User: The target is a NIPSNAP family protein from bacteria, and the sequence here may be only one domain of it. The binder is a nanobody. Both are numbered sequentially along the chain shown, so these are not standard antibody numbers.
Target sequence: MIGSAQTAQQPPVEAPSPSLAKDSRCFELRTYYAAPGKLEELHARFRNHTMKLFKKHGMEVVGFWGPTDKDKGSENTLVYVMAFPSREARNKAWQAFAADPEWQAARKESEKNGRLAEKVDSVILKATDYATVK
Starting nanobody: EVKLVESGGGLVQPGGSLRLSCAASGSLLSFTLVGWYRQTPGKQRDLVADISTTNYTNYGDSVKGRFTISRDNTKNTVYLQMNSLKPEDTAVYYCYGENINLKRYWGQGTQVTVSS

This is the structural model for those sequences.
């Protein structure tokens, strides 16, 4: 929702924190939730296909992580952060990635027995003004 | 929010043809994959066909060679041409879209009945 001011009764819907760096790149936090029993196949697809395709499409990864505690999703969760020059660049890069026949073939083969991930949460971020990585 | 509305279902004799349409209320390009699933009572939805933004297609084994999926981005519509229909093709057919975050959007379904 665009943060348009209503004239009186509410503060503007919000401006991001002033502590976000004004010259930050566009970062994206993605959390994959694997289908039951599919986490290792999901990791394998990233290892064997997705990372190369990210590189092919100029998509920079800051890091990949997984939770270690069971009650925090250690059995089904993959987390990663990407950096893009802008939100527009992020959108174009994902469209190009998704349309790549090499990706389409890798997804088809890896998901012949069902999807590997059931859900992805995505949050678009800016670095804070005190961060080393911007 | 994009909504999907199917049309073109109905009753057809074995060996006949039908063409299903699925109109999207917004841009079809918001999906990385669009297509069709079908469901018979008491069973899970099965893939019939899907198509990417670059026309990479997948078909379920039971429909290969008989069904053709296509898309028209200017009309925001996905089509399923169903030829050589068999009684086993009787099902509710659902239009389906998926975005880059794997969020799934489903139409309401349209009944296809193949019977003498």
Which part of the target does the nanobody face, and what kind of evidence do we have?

Expert: The site is mostly one helical stretch of the target, from R90 to E111. W94, A98 and A99 offer nonpolar surface, Q104 is polar, and R107 and K108 are positive. Strand residues R30 and V120 and the loop residue R115 lie alongside. In the starting design, CDR1 places T32 against A98. CDR2 reaches A99, Q104 and K108 through S52, T54, Y56 and N58. CDR3 pairs E98 with R107, and I100, N101, L102 and R104 cover R30, W94, V120 and R115. All structures and binding outcomes discussed here are computed, not measured. The starting design is our first reference.

User: The first round makes one CDR3 replacement, R104S. What happens?

Expert: Predicted affinity is lower, so the reference stays as it is. R104 lies against the target's R115 even though both are positive. S104 removes that clash of charges, but it is also much shorter, and the model finds no reliable placement for the variant. Lost contact with R115 may outweigh the charge relief, though that is an inference.

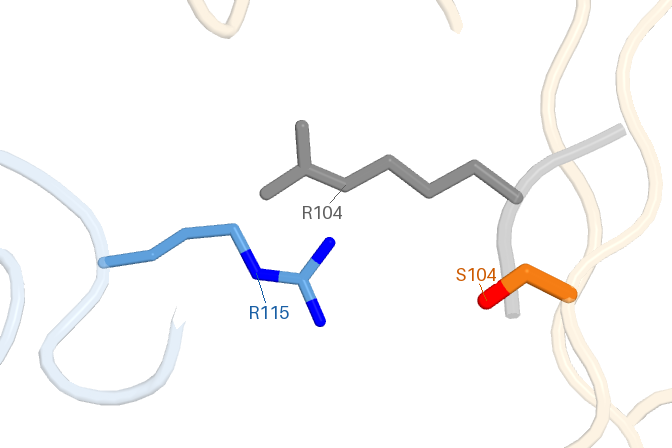
Close-up of R104S beside the target's R115, with the old side chain in gray, the new one in orange and the target in blue. Only one of the repeated predictions is pictured each time, with dashes for its possible hydrogen bonds; a bond that most other predictions lack is treated as absent in the text.

User: The next round changes CDR1 and CDR3 together: T32M, L33M, N101D and L102H. How does it fare?

Expert: This set is less likely to bind, by the model, and it is dropped. In the reference, T32 sits against A98, L33 has only marginal contact with Q104 and R107, N101 hydrogen-bonds to R30 and pairs backbone to backbone with V120, and L102 covers A117 and V120. The variant has no trustworthy pose, so its new contacts can't be read. H102 is more polar than L102 beside nonpolar V120, which may hurt, but four replacements made together can't be separated.

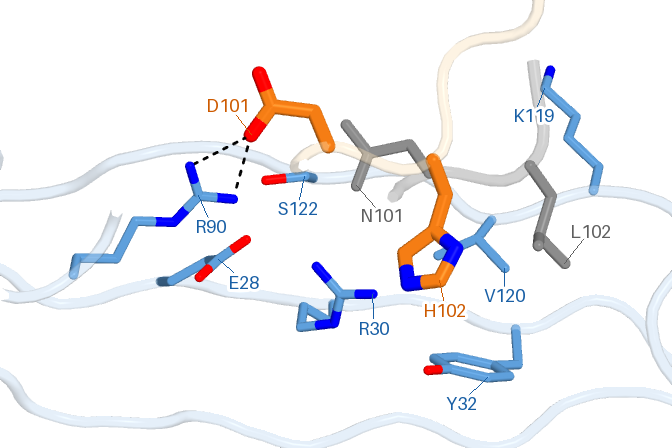
Close-up of L102H and N101D near the target's E28, R30, Y32, R90, K119, V120 and S122.

User: Now a single replacement in CDR3, E98W. What does the model say?

Expert: It is predicted to be severely damaging, and the reference keeps E98. That residue forms a salt bridge with the target's R107. W98 is large and aromatic but carries no negative charge, so it can't replace the ion pair. Losing that charge is the likely reason, although the variant's own pose is too uncertain to show what W98 does.

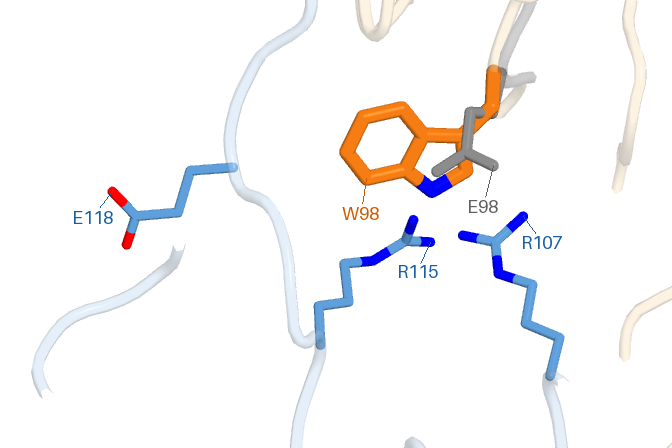
Close-up of E98W, the variant laid onto the earlier design's pose, with the target's R107, R115 and E118.

User: The next round returns to position 104 with the opposite charge, R104E. Does that suit R115?

Expert: Predicted binding is weaker, and R104 stays. Locally the chemistry looks favorable, since E104 forms a salt bridge with R115 where R104 had a like charge. Elsewhere, N58 no longer rests against K108. That loss may contribute, but the contacts don't fully explain the result. A new salt bridge doesn't guarantee a better score for the whole interface.

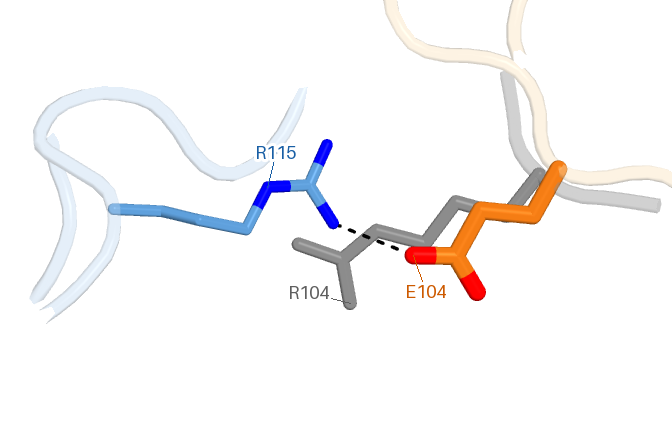
Close-up of R104E beside the target's R115.

User: Four replacements come next: Y56W in CDR2, with I100Y, L102M and R104K in CDR3. What is the outcome?

Expert: Predicted affinity is much lower, and none of the four is kept. Y56 lies against Q104. I100 sits on W94 and makes a backbone hydrogen bond to R30, L102 covers A117 and V120, and R104 touches R115. The modelled complex is too uncertain to say what replaces these contacts. K104 keeps the positive charge near R115, so it offers no obvious electrostatic gain, but the round doesn't show which replacement does the harm.

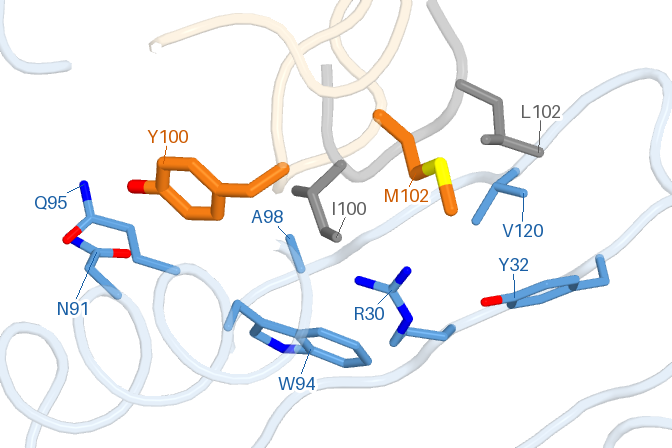
Close-up of I100Y and L102M near the target's R30, Y32, N91, W94, Q95, A98 and V120.

User: What about Y56F alone, in CDR2?

Expert: It is predicted to be tolerated, with binding essentially unchanged, so the reference keeps Y56. Both Y56 and F56 rest against Q104. The two side chains differ only by a hydroxyl, which makes no listed hydrogen bond to the target here, so losing it plausibly costs little.

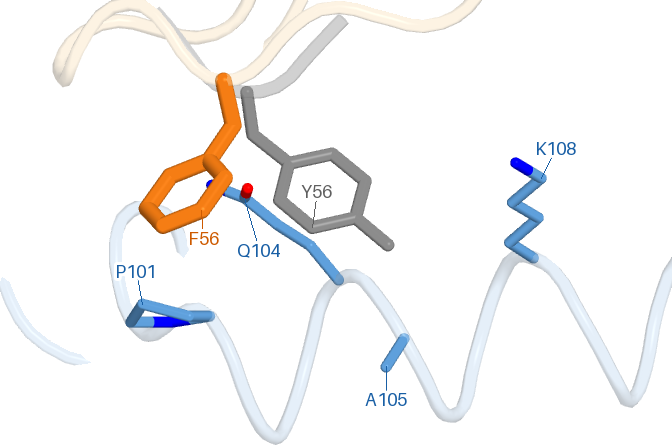
Close-up of Y56F near the target's P101, Q104, A105 and K108.

User: The following round combines S52F and Y56F in CDR2 with I100P and R104E in CDR3. How does the set compare with the reference?

Expert: The set is far more likely to bind, by the model, and all four replacements become part of the reference. The pose shifts. F52 now covers Q104, R107 and K108, where S52 reached only Q104. F56 extends from Q104 to A105 and K108, and P100 sits on Q95 and A98 instead of W94. T53 gains a hydrogen bond to Q104, and T54 trades its contacts with A99 for P101 and a backbone hydrogen bond to Q104. N101 loses its hydrogen bond to R30, and E104 has no lasting contact.

The larger nonpolar surface of F52 probably helps, but no variant isolates it. On the starting design, Y56F alone is neutral and R104E alone is unfavorable, so the gain belongs to the combination.

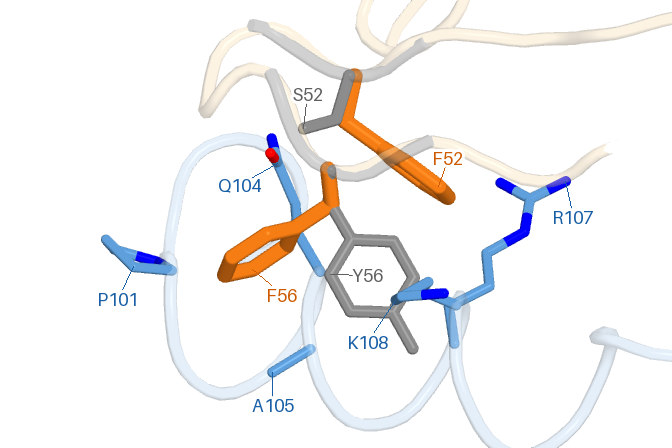
Close-up of Y56F and S52F, the old binder laid onto the new pose, with the target's P101, Q104, A105, R107 and K108.

User: With F52, F56, P100 and E104 in place, the next round tests N58S in CDR2. What follows?

Expert: It is predicted to be strongly damaging, so N58 stays. N58 hydrogen-bonds to K108 twice over, to its side chain and to its backbone. S58 is also polar but shorter, and may not reach both partners. The model gives no dependable pose for the variant, so that remains an inference.

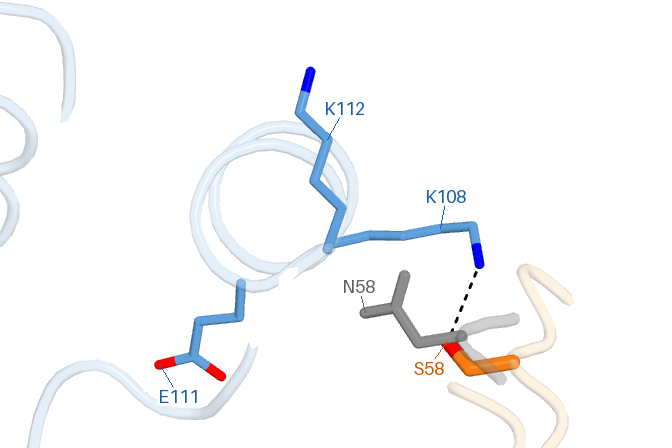
Close-up of N58S near the target's K108, E111 and K112.

User: Now T32R, F56Y, N101T and L102N are made together. Is that an improvement?

Expert: No, predicted binding is much weaker, and the reference is unchanged. The round disturbs T32 on A98, F56 on Q104, A105 and K108, the N101 hydrogen bond to R90, and L102 on V120. No clear pose emerges to show what the new residues do. R32 adds a positive charge to a site already rich in R and K, which is a plausible problem, but the blame can't be assigned to any one replacement.

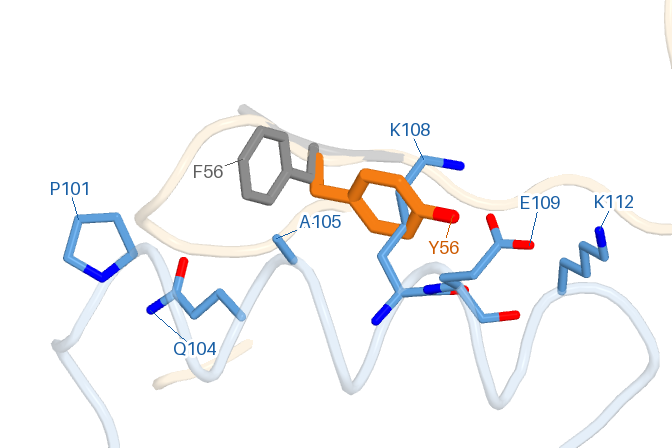
Close-up of F56Y, the variant laid onto the earlier design's pose, with the target's P101, Q104, A105, K108, E109 and K112.

User: What if F56 alone becomes a larger aromatic, F56W?

Expert: Predicted affinity drops sharply, and F56 is retained. F56 lies across Q104, A105 and K108. W56 keeps the aromatic character but is bulkier, so size is the likelier difficulty. The model can't place the variant with confidence, so a clash is suspected, not seen.

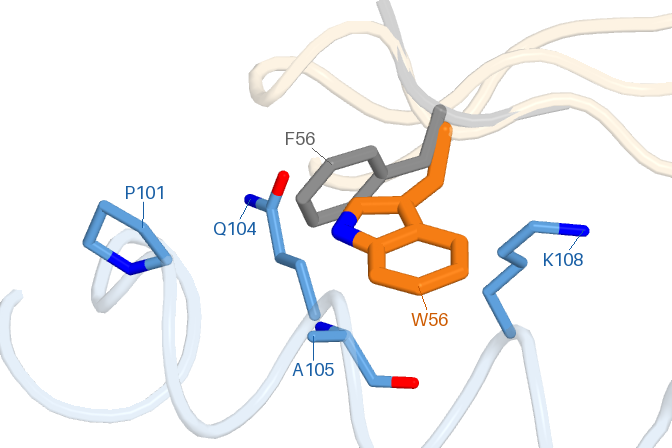
Close-up of F56W, the variant laid onto the earlier design's pose, with the target's P101, Q104, A105 and K108.

User: The next replacement is small: T32V in CDR1. Does it matter?

Expert: It matters a great deal, by the model: the replacement is predicted to be highly damaging, and T32 stays. T32 sits against A98, and V32 is close to it in size but lacks the hydroxyl. Since T32 shows no hydrogen bond to the target, the contacts don't explain so large a drop.

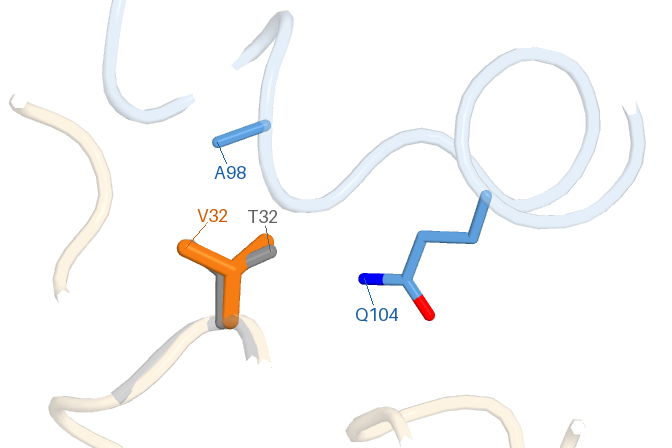
Close-up of T32V, the variant laid onto the earlier design's pose, with the target's A98 and Q104.

User: Next come F52G, N58I and Y59I in CDR2, with L102I in CDR3. What is the prediction?

Expert: The combination is far less likely to bind, by the model, and is set aside. G52 has no side chain to cover Q104, R107 and K108 as F52 does. I58 can't make the side-chain hydrogen bonds that N58 makes to K108. Those two losses are plausible causes, but they occur together. Y59 has only slight contact with K112, and L102 rests on V120. The variant's pose is too unsure to judge I59 or I102.

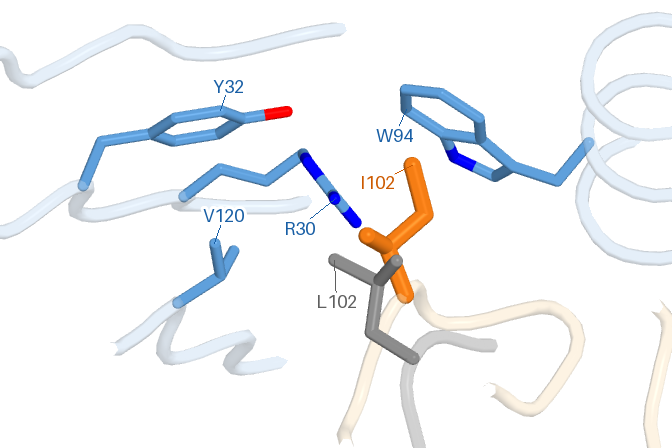
Close-up of L102I near the target's R30, Y32, W94 and V120.

User: Another mixed round makes L33F, F52S, N55G and P100I. How does it do?

Expert: Predicted binding is far weaker, and the reference stands. S52 gives up the broad aromatic surface over Q104, R107 and K108, which may account for part of the loss. I100 replaces P100, which sits on Q95 and A98. L33 only grazes R107 and R115, and N55 has no lasting target contact. With no settled pose, the separate effects stay unknown.

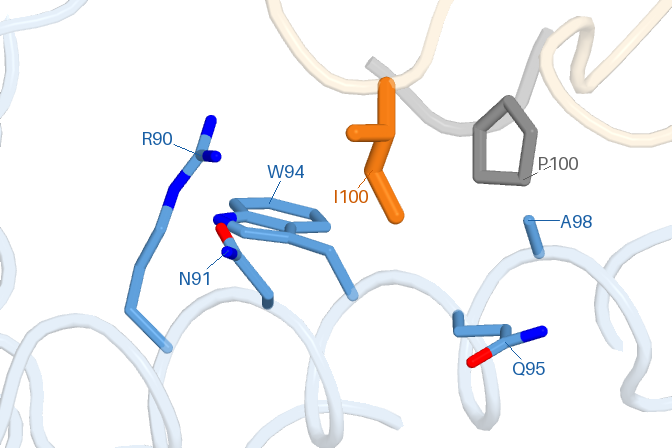
Close-up of P100I near the target's R90, N91, W94, Q95 and A98.

User: Now a single CDR2 replacement, T54H. What changes?

Expert: Predicted affinity is higher, a clear gain, and H54 joins the reference. T54 already touches P101 and Q104 and makes a backbone hydrogen bond to Q104. H54 keeps all of that, and its side chain hydrogen-bonds to the backbone of A99. The T54 side chain's own hydrogen bond to Q104 goes. F56 also gains contact with P101, while Y96 no longer rests against R115. The larger, still polar side chain probably lets H54 combine surface contact with the new hydrogen bond.

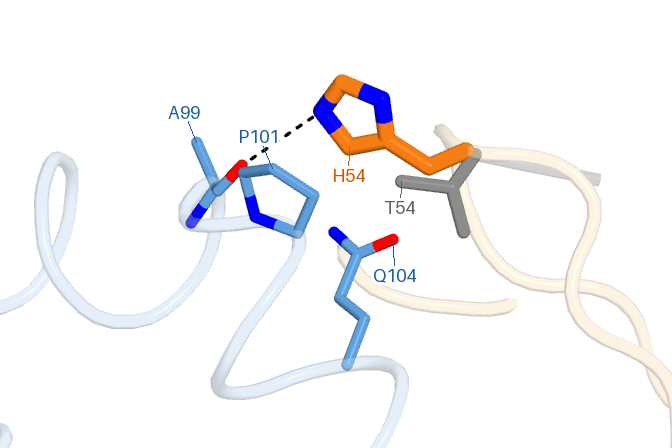
Close-up of T54H near the target's A99, P101 and Q104.

User: With H54 included, the next round makes T32I, F52P, N58S and L102D. Does the reference change?

Expert: It doesn't, because the set is predicted to be severely damaging. It alters T32 on A98, F52 on Q104, R107 and K108, N58 with its hydrogen bonds to K108, and L102 on V120. D102 would bring a negative charge to nonpolar V120, a likely mismatch. N58S is also unfavorable alone in the earlier round, but here the four effects can't be divided, and the pose is unreliable.

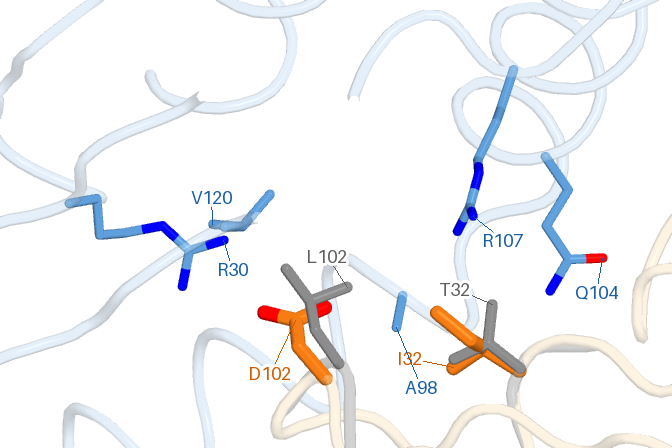
Close-up of L102D and T32I, the variant laid onto the earlier design's pose, with the target's R30, A98, Q104, R107 and V120.

User: And F52L on its own?

Expert: Predicted binding is much weaker, so F52 remains. L52 is nonpolar too, but it has no aromatic ring. That suggests the ring matters where F52 meets Q104, R107 and K108, perhaps through favorable contact with the positive side chains. The variant has no firm pose to confirm this.

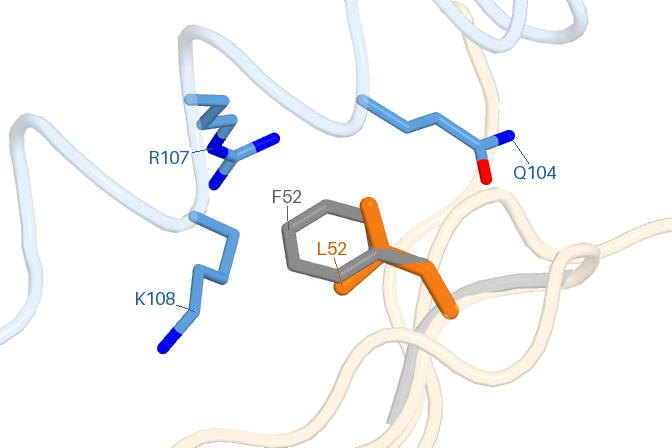
Close-up of F52L, the variant laid onto the earlier design's pose, with the target's Q104, R107 and K108.

User: Which design is the best overall, then?

Expert: It is the reference from the T54H round, carrying S52F, T54H, Y56F, I100P and R104E. Its predicted affinity is far higher than the starting design's, and its modelled interface is confident. In this final model, E104 does form a salt bridge with R115.
Final nanobody: EVKLVESGGGLVQPGGSLRLSCAASGSLLSFTLVGWYRQTPGKQRDLVADIFTHNFTNYGDSVKGRFTISRDNTKNTVYLQMNSLKPEDTAVYYCYGENPNLKEYWGQGTQVTVSS

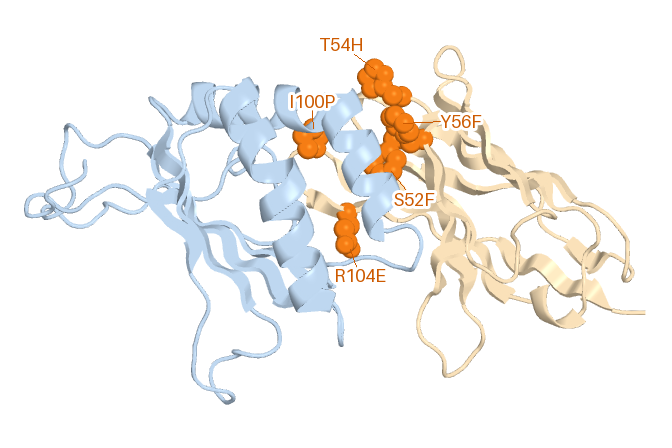
The whole final complex, with the target in pale blue, the binder in pale orange and the side chains that differ from the start as orange spheres.

User: What does this target want from a binder?

Expert: The predictions favor a CDR2 that covers the helix around Q104 and K108. Position 52 favors F: L alone is much worse, and G, S and P all appear in failing sets. Position 56 favors a flat aromatic of moderate size. F and Y are equivalent on the starting design, while W is too much for the improved one. Position 54 favors H, which reaches A99, P101 and Q104. Position 58 favors N for its hydrogen bonds to K108, and S is a poor substitute.

In CDR3, the predictions favor a negative charge at 98, facing R107 and R115. E104 suits R115 only in the company of the other replacements, since alone on the starting design it is unfavorable. P100 belongs to the successful set, but its own share is unproven. N101 and L102 are best left alone, with L102 giving V120 a nonpolar partner, though their replacements are only ever tested in groups. In CDR1, T32 is worth keeping, for reasons the contacts don't reveal.

What to avoid is losing the negative charge at 98, trimming F52, or enlarging F56. It is also unwise to judge a replacement by one attractive contact, because the same residue can fare differently once its neighbors change.